# Antibody mutations against the AgiA carrier domain

The target is the carrier domain of the nonribosomal peptide synthetase AgiA from Aspergillus flavus.

Target sequence: GPESPTEIMLRQSCAQLFKVNEDIISLDKSFISSGGDSLLALQLNARLREKGLKCTPRDIVEAQSLAELATILNTSY

Starting antibody Fv, with heavy (H:) and light (L:) chains each numbered sequentially: VH: QITLKESGPTLVKPTQTLTLTCTVSGFSLTSYHVHWIRQPPGKALEWLGVIFVGGGTYYNAAFMSRLTITKDNSKNQVVLTMNNMDPVDTATYYCARSSSEQKALDYWGQGTLVTVSS VL: DIQMTQSPSSLSASVGDRVTITCKASQDIEEYLAWYQQKPGKAPKLLIYDASTRFTGVPDRFSGSGYGTDFTFTISSLQPEDIATYFCQQTYMTHGTFGQGTKLEIK

A model of the two together, with the target as the first chain:
Amino acid sequence: GPESPTEIMLRQSCAQLFKVNEDIISLDKSFISSGGDSLLALQLNARLREKGLKCTPRDIVEAQSLAELATILNTSY
Amino acid sequence: QITLKESGPTLVKPTQTLTLTCTVSGFSLTSYHVHWIRQPPGKALEWLGVIFVGGGTYYNAAFMSRLTITKDNSKNQVVLTMNNMDPVDTATYYCARSSSEQKALDYWGQGTLVTVSS
Amino acid sequence: DIQMTQSPSSLSASVGDRVTITCKASQDIEEYLAWYQQKPGKAPKLLIYDASTRFTGVPDRFSGSGYGTDFTFTISSLQPEDIATYFCQQTYMTHGTFGQGTKLEIK
Repeated sequence: GPESPTEIMLRQSCAQLFKVNEDIISLDKSFISSGGDSLLALQLNARLREKGLKCTPRDIVEAQSLAELATILNTSY
Repeated sequence: QITLKESGPTLVKPTQTLTLTCTVSGFSLTSYHVHWIRQPPGKALEWLGVIFVGGGTYYNAAFMSRLTITKDNSKNQVVLTMNNMDPVDTATYYCARSSSEQKALDYWGQGTLVTVSS
Repeated sequence: DIQMTQSPSSLSASVGDRVTITCKASQDIEEYLAWYQQKPGKAPKLLIYDASTRFTGVPDRFSGSGYGTDFTFTISSLQPEDIATYFCQQTYMTHGTFGQGTKLEIK
């Protein structure tokens, strides 16, 4: 099915941050499984905040998948 | 009743591998992350690492070369393995839980003292 | 890593006193700060999370406040059973750093 706006944005942001093609980023994998670490989590968090989406670096690291992280971002209000 | 209980050897010789098991009850390992924390006698708490509900792990950088955390959801067990033990690793070892909704460590095991000496 | 610095390292107070302990983070952690009580020979117990929210069953005399880098934990009227070491922990990063602890004694 179609990805949500937040899922699309997360895929794009992770791809930019990891310096890879968007097609390599799976929404079913966690940030860590996708190649992230704590430094990259801080950088993603900053990008998300610039877009008005609130979470913490810890939320990014511990989400089971980028799809779950998208859900967290959508309910953070 | 939510409980966590650490078990394993209380005496380990230098260079040996420590294996500790955290057995949980009253909650599911598919719903809560489990952390390992240690406390040398008379000293501060030191965070070691976590295993997430999905099975991913994250470790304190100071220990990551010799630390492994695994789990078996069906057995309600989380296992800490720490290689190449040294006398400075003497501490009480705790397991504790958190979740995405409760980021603090809301329930802890009673702890187990591990002494590393010849 | 985020360093957490507690003050004071120890203090002595009388039953009924107001007790204040502070915790300072080396960088902005927003409200993501927890307080724990550890009685001698026992595991820590969670008292306060998200800087100011009391955990279930925690008496009203325990409270917390702060945002960003400076946090305060208060016992409004000290009781004999409150003798313990108190720890803060940042819960902003997955590597949740603890403060060094504050040992509270009763005069």

All structures and binding effects described here are computed predictions, not laboratory measurements.

## H:F52G + H:S98G

This double mutation ranks far lower than the starting design. Before it, H:Phe52 in CDR-H2 rests against the target's Val61 and Glu62, and H:Ser98 in CDR-H3 hydrogen-bonds to the target's Arg58. Glycine has no side chain for either job, and the variant cannot be placed reliably on the target. The cost of each mutation alone is unknown.

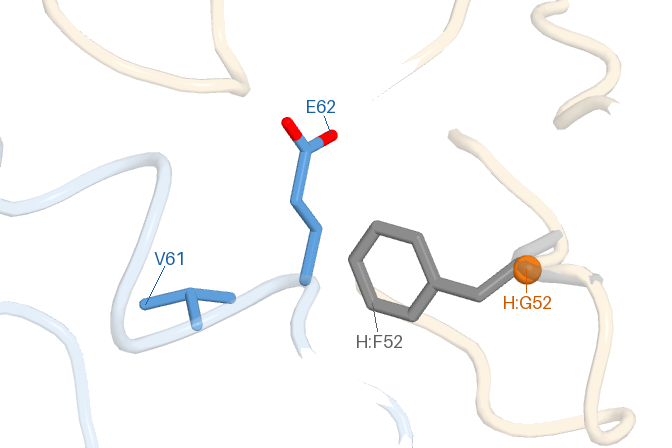
H:F52G overlaid on the earlier pose, with the old residue in gray, the new one in orange and the target's Val61 and Glu62 in blue. Only one of the repeated predictions is pictured each time, with dashes for its possible hydrogen bonds; only those that persist from model to model count as bonds in the text.

## H:G54A

H:G54A is predicted to be harmless, ranking about level with the start. H:Gly54 in CDR-H2 only grazes the target's Gln64, whereas alanine packs against it. The added contact brings no clear benefit, so glycine stays.

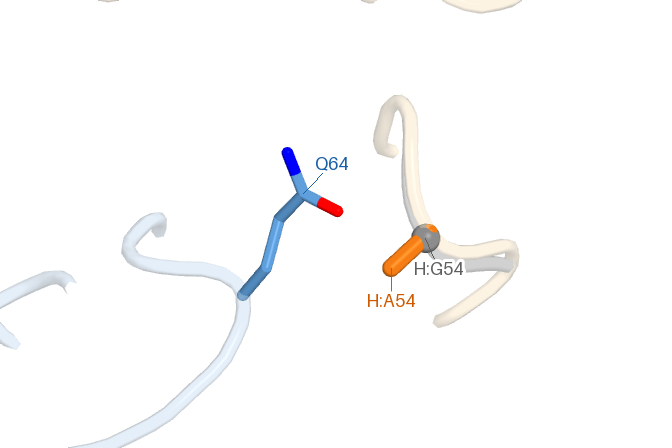
H:G54A beside the target's Gln64.

## H:F52W

Computed binding goes down sharply with H:F52W. Phenylalanine's contacts with the target's Val61 and Glu62 give way to an uncertain binding mode. Tryptophan is also aromatic, so its larger double ring may simply fit this spot poorly.

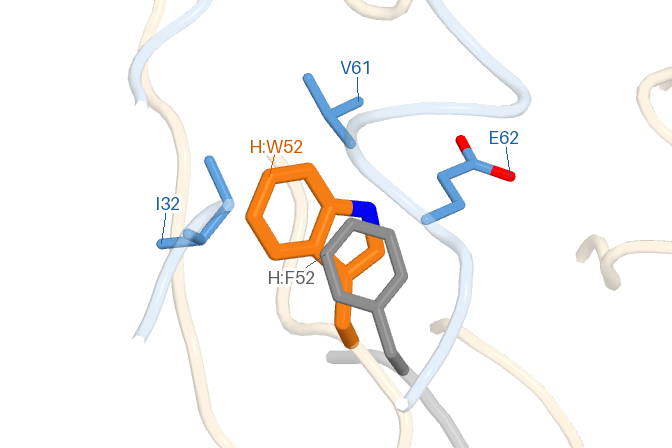
H:F52W with the target's Ile32, Val61 and Glu62.

## L:T94V

The modelled interface improves with L:T94V. In CDR-L3, L:Thr94 hardly reaches the target's Arg58 and Val61, while valine packs against both. The two side chains are similar in shape, but valine has a methyl in place of the hydroxyl, which probably suits Val61 and the hydrocarbon stem of Arg58. Although L:Thr91 loses its backbone hydrogen bond to Arg58, this becomes the best design so far.

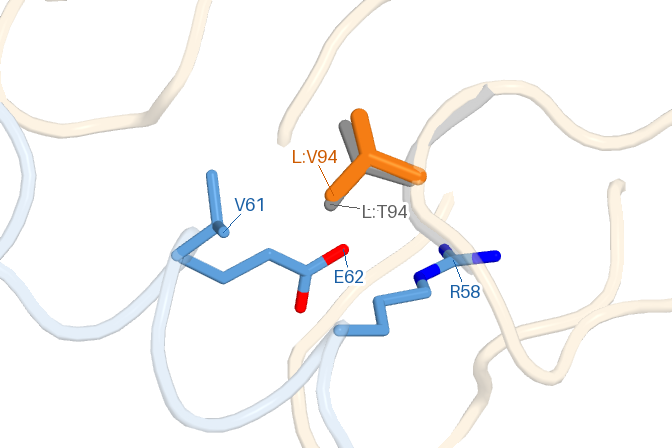
L:T94V next to the target's Arg58, Val61 and Glu62.

## H:G54N

Added to that design, H:G54N is computed to be strongly unfavorable. Glycine brushes the target's Gln64, but with asparagine no dependable complex emerges. Since alanine is tolerated, the position may have room for a methyl but not for a larger, polar amide.

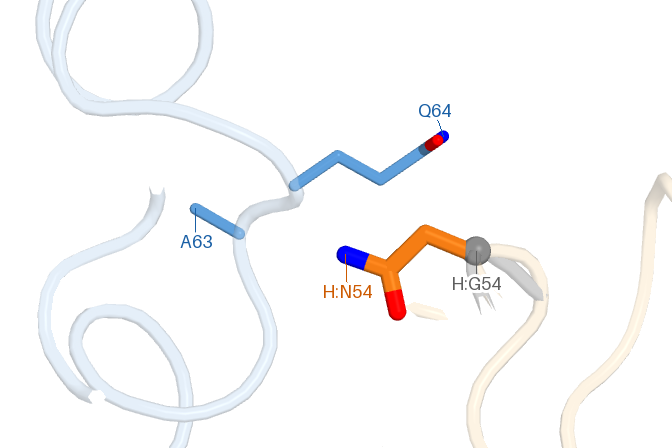
H:G54N superimposed on the earlier pose, near the target's Ala63 and Gln64.

## H:F52R

H:F52R ranks far below the best design so far. Arginine could in principle pair with the target's Glu62, but it removes the ring that lies over Val61 and Glu62, and the antibody's placement becomes uncertain. Together with the glycine and tryptophan variants, this suggests a need for a nonpolar side chain of about phenylalanine's size.

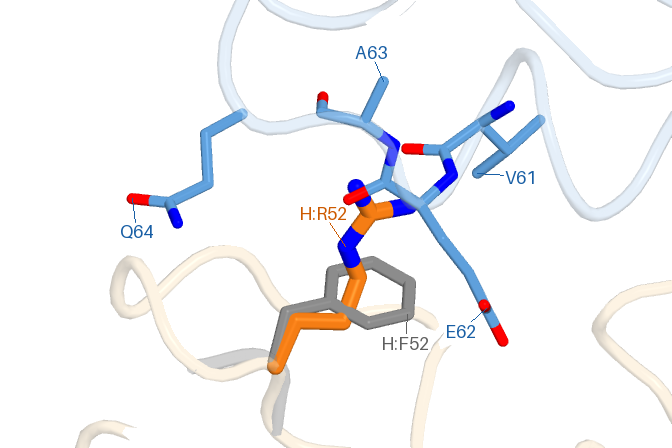
H:F52R laid onto the earlier pose, with the target's Val61, Glu62, Ala63 and Gln64.

## H:S99D

The modelled interface deteriorates with H:S99D. H:Ser99 in CDR-H3 lightly touches the target's Arg58 and Glu62, and aspartate keeps only the faint contact with Arg58. Elsewhere, H:His33 loses its hydrogen bond to Glu62. Repulsion between the new carboxylate and Glu62 is a plausible cause, and serine is retained.

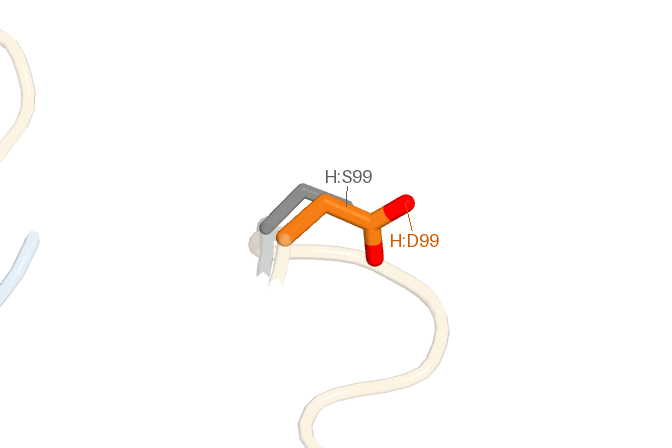
H:S99D, with no target residue close enough to be drawn.

## H:K103Q

H:K103Q is predicted to be very harmful. H:Lys103 in CDR-H3 lies against the target's Arg58, hydrogen-bonds to it through the backbone, and forms a salt bridge with the target's Asp59. The glutamine variant has no well-defined bound arrangement. Glutamine offers the same backbone groups, so the missing charge and shorter reach are the likelier problems.

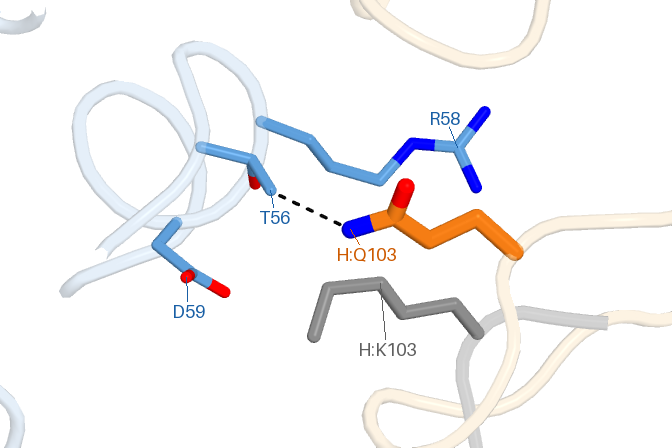
H:K103Q with the target's Thr56, Arg58 and Asp59.

## L:Y92T

With L:Y92T, computed binding falls steeply. In the best design so far, L:Tyr92 of CDR-L3 covers the target's Thr56 and Pro57, hydrogen-bonds to Asn45, and makes a backbone-to-backbone hydrogen bond with Arg58. Threonine keeps only the backbone bond, presumably because it is too short for the rest. New packing between L:Tyr32 and the target's Lys54 does not compensate.

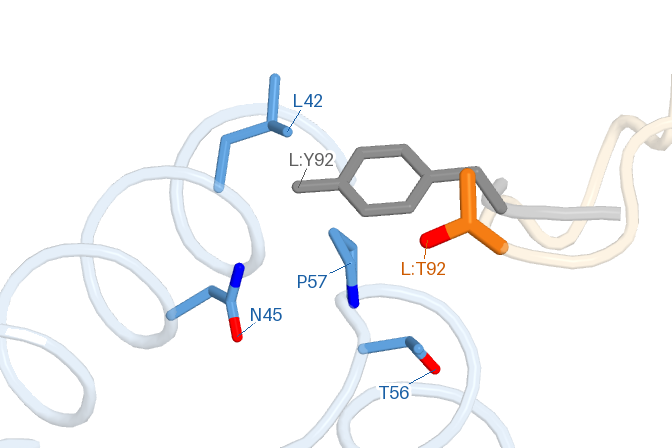
L:Y92T among the target's Leu42, Asn45, Thr56 and Pro57.

## H:V53R + H:S100R

This pair is computed to be favorable. In CDR-H2, the packing of H:Val53 against the target's Gln64 is replaced by a salt bridge from H:Arg53 to Glu68. In CDR-H3, H:Ser100 only skims the target's Asp59 and Glu62, whereas H:Arg100 reaches Ile72 and packs against it.

Long, positive side chains seem to suit this acidic part of the target, though the gain cannot be assigned to either mutation alone. Both join L:T94V in the best design so far.

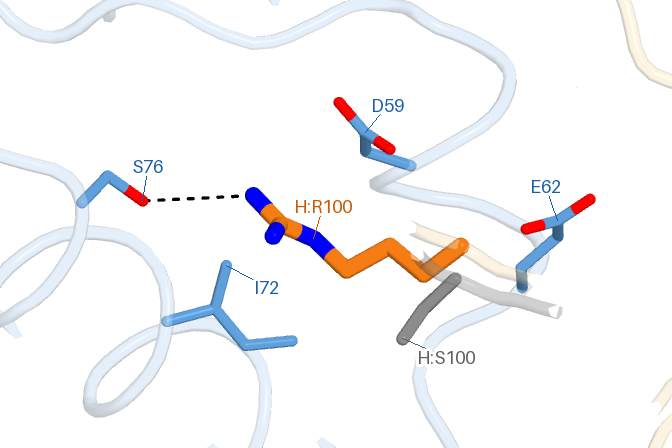
H:S100R with the target's Asp59, Glu62, Ile72 and Ser76.

## L:Y92H

L:Y92H ranks much lower than that updated design. Histidine preserves tyrosine's packing against the target's Thr56 and Pro57 and the backbone bond to Arg58, but loses the hydrogen bond to Asn45. A smaller, more polar ring appears to be a poor substitute, although the contacts alone do not fully explain so large a drop.

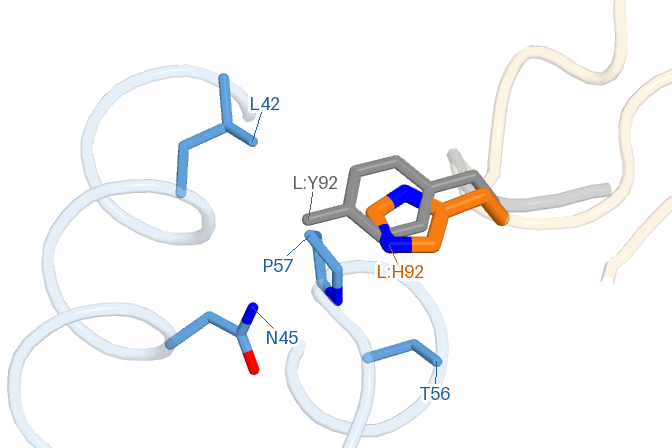
L:Y92H beside the target's Leu42, Asn45, Thr56 and Pro57.

## H:R53S + L:Y32K

The modelled interface deteriorates badly with these two mutations. Serine cannot make the salt bridge that joins H:Arg53 to the target's Glu68, and lysine replaces the CDR-L1 ring of L:Tyr32, which sits against the target's Thr56. The prediction settles on no trustworthy complex, and either change or both could be responsible.

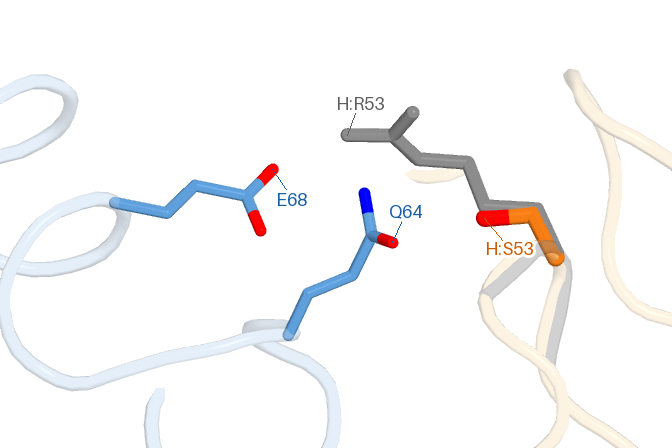
H:R53S overlaid on the earlier pose, near the target's Gln64 and Glu68.

## H:H35Y + L:Y92E

This combination is predicted to be severely harmful. H:His35 in CDR-H1 has only marginal contact with the target's Arg58, while L:Tyr92 engages Asn45, Thr56, Pro57 and Arg58. With both replaced, it is unclear how the antibody would sit. The result fits the other substitutions of L:Tyr92, but the bulk of H:Tyr35 may contribute too.

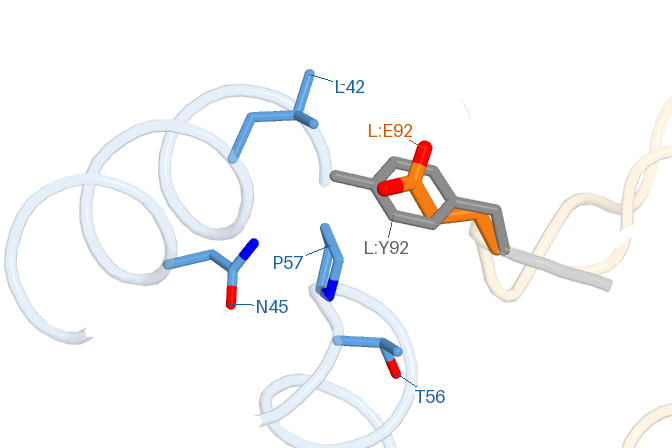
L:Y92E with the target's Leu42, Asn45, Thr56 and Pro57.

## H:H33R

Computed binding drops a long way with H:H33R. H:His33 in CDR-H1 both hydrogen-bonds to the target's Glu62 and packs against it. Arginine offers a complementary charge, yet yields no convincing bound structure. Histidine's compact shape may matter more here than a full positive charge.

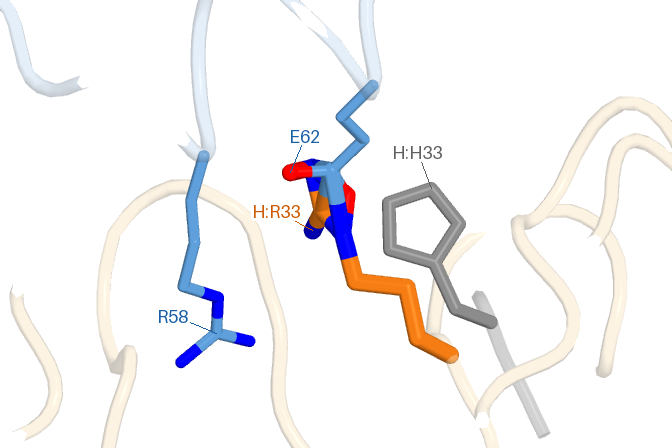
H:H33R near the target's Arg58 and Glu62.

## L:H95E

L:H95E ranks higher than the best design so far and is kept. L:His95 in CDR-L3 has no consistent target contact, whereas glutamate, a good acceptor, hydrogen-bonds to the target's Ser38. H:Tyr58 also gains packing against Ser38 and a hydrogen bond to its backbone. This closer fit apparently outweighs two losses: a salt bridge from L:Glu31 to the target's Lys54, and the packing of L:Val94 against the target's Arg58.

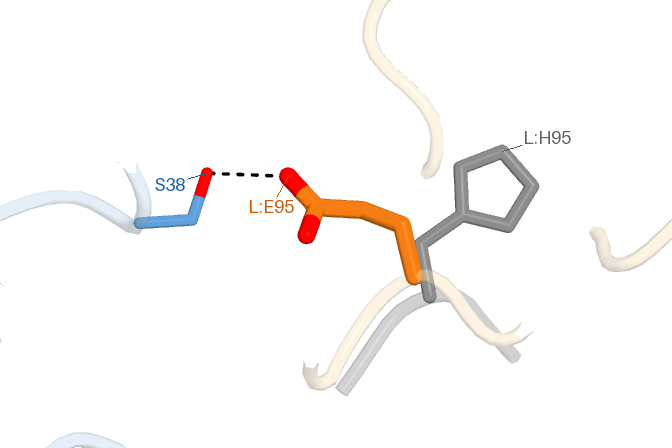
L:H95E beside the target's Ser38.

## The final design and what the target wants

The best design overall carries H:V53R + H:S100R + L:T94V + L:H95E. It ranks far higher than the start, and its interface is predicted with confidence.

Final sequence: VH: QITLKESGPTLVKPTQTLTLTCTVSGFSLTSYHVHWIRQPPGKALEWLGVIFRGGGTYYNAAFMSRLTITKDNSKNQVVLTMNNMDPVDTATYYCARSSREQKALDYWGQGTLVTVSS VL: DIQMTQSPSSLSASVGDRVTITCKASQDIEEYLAWYQQKPGKAPKLLIYDASTRFTGVPDRFSGSGYGTDFTFTISSLQPEDIATYFCQQTYMVEGTFGQGTKLEIK

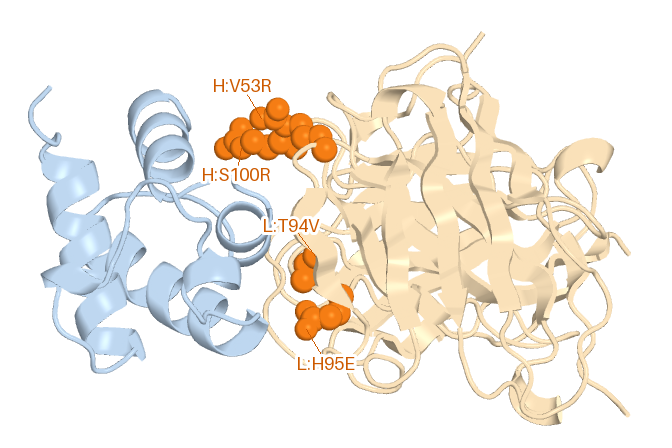
The whole final complex, with the target in pale blue, the binder in pale orange and side chains that differ from the start as orange spheres.

The predictions favor a binder centered on the target's Thr56 to Glu62. Within that stretch, Arg58 takes hydrogen bonds from H:Ser98 and from the backbones of H:Lys103 and L:Tyr92. Particular rings fit around it: L:Tyr92 on Thr56 and Pro57, H:Phe52 on Val61 and Glu62, and H:His33 on Glu62.

They also favor matched charges, with H:Lys103 and H:Arg100 paired to the target's Asp59 in the final model, H:Arg53 to Glu68, and L:Glu30 to Arg49. Nonpolar L:Val94 suits the target's Val61, and L:Met93 covers Leu42 and Pro57, while L:Glu95 and H:Tyr58 give the target's Ser38 hydrogen-bond partners. The roles of L:Glu30, L:Met93 and H:Tyr58 rest on modelled contacts alone, since no variant changes them.

The predictions argue against replacing the central rings, even with other aromatics at H:Phe52 and L:Tyr92, and against neutralizing H:Lys103. They also disfavor an acid in place of H:Ser99, and prefer glycine or alanine to asparagine at H:54. Added positive charge appears useful only where a long side chain fits: arginines at H:53 and H:100 together raise computed binding, while one at H:33 or H:52 sharply lowers it.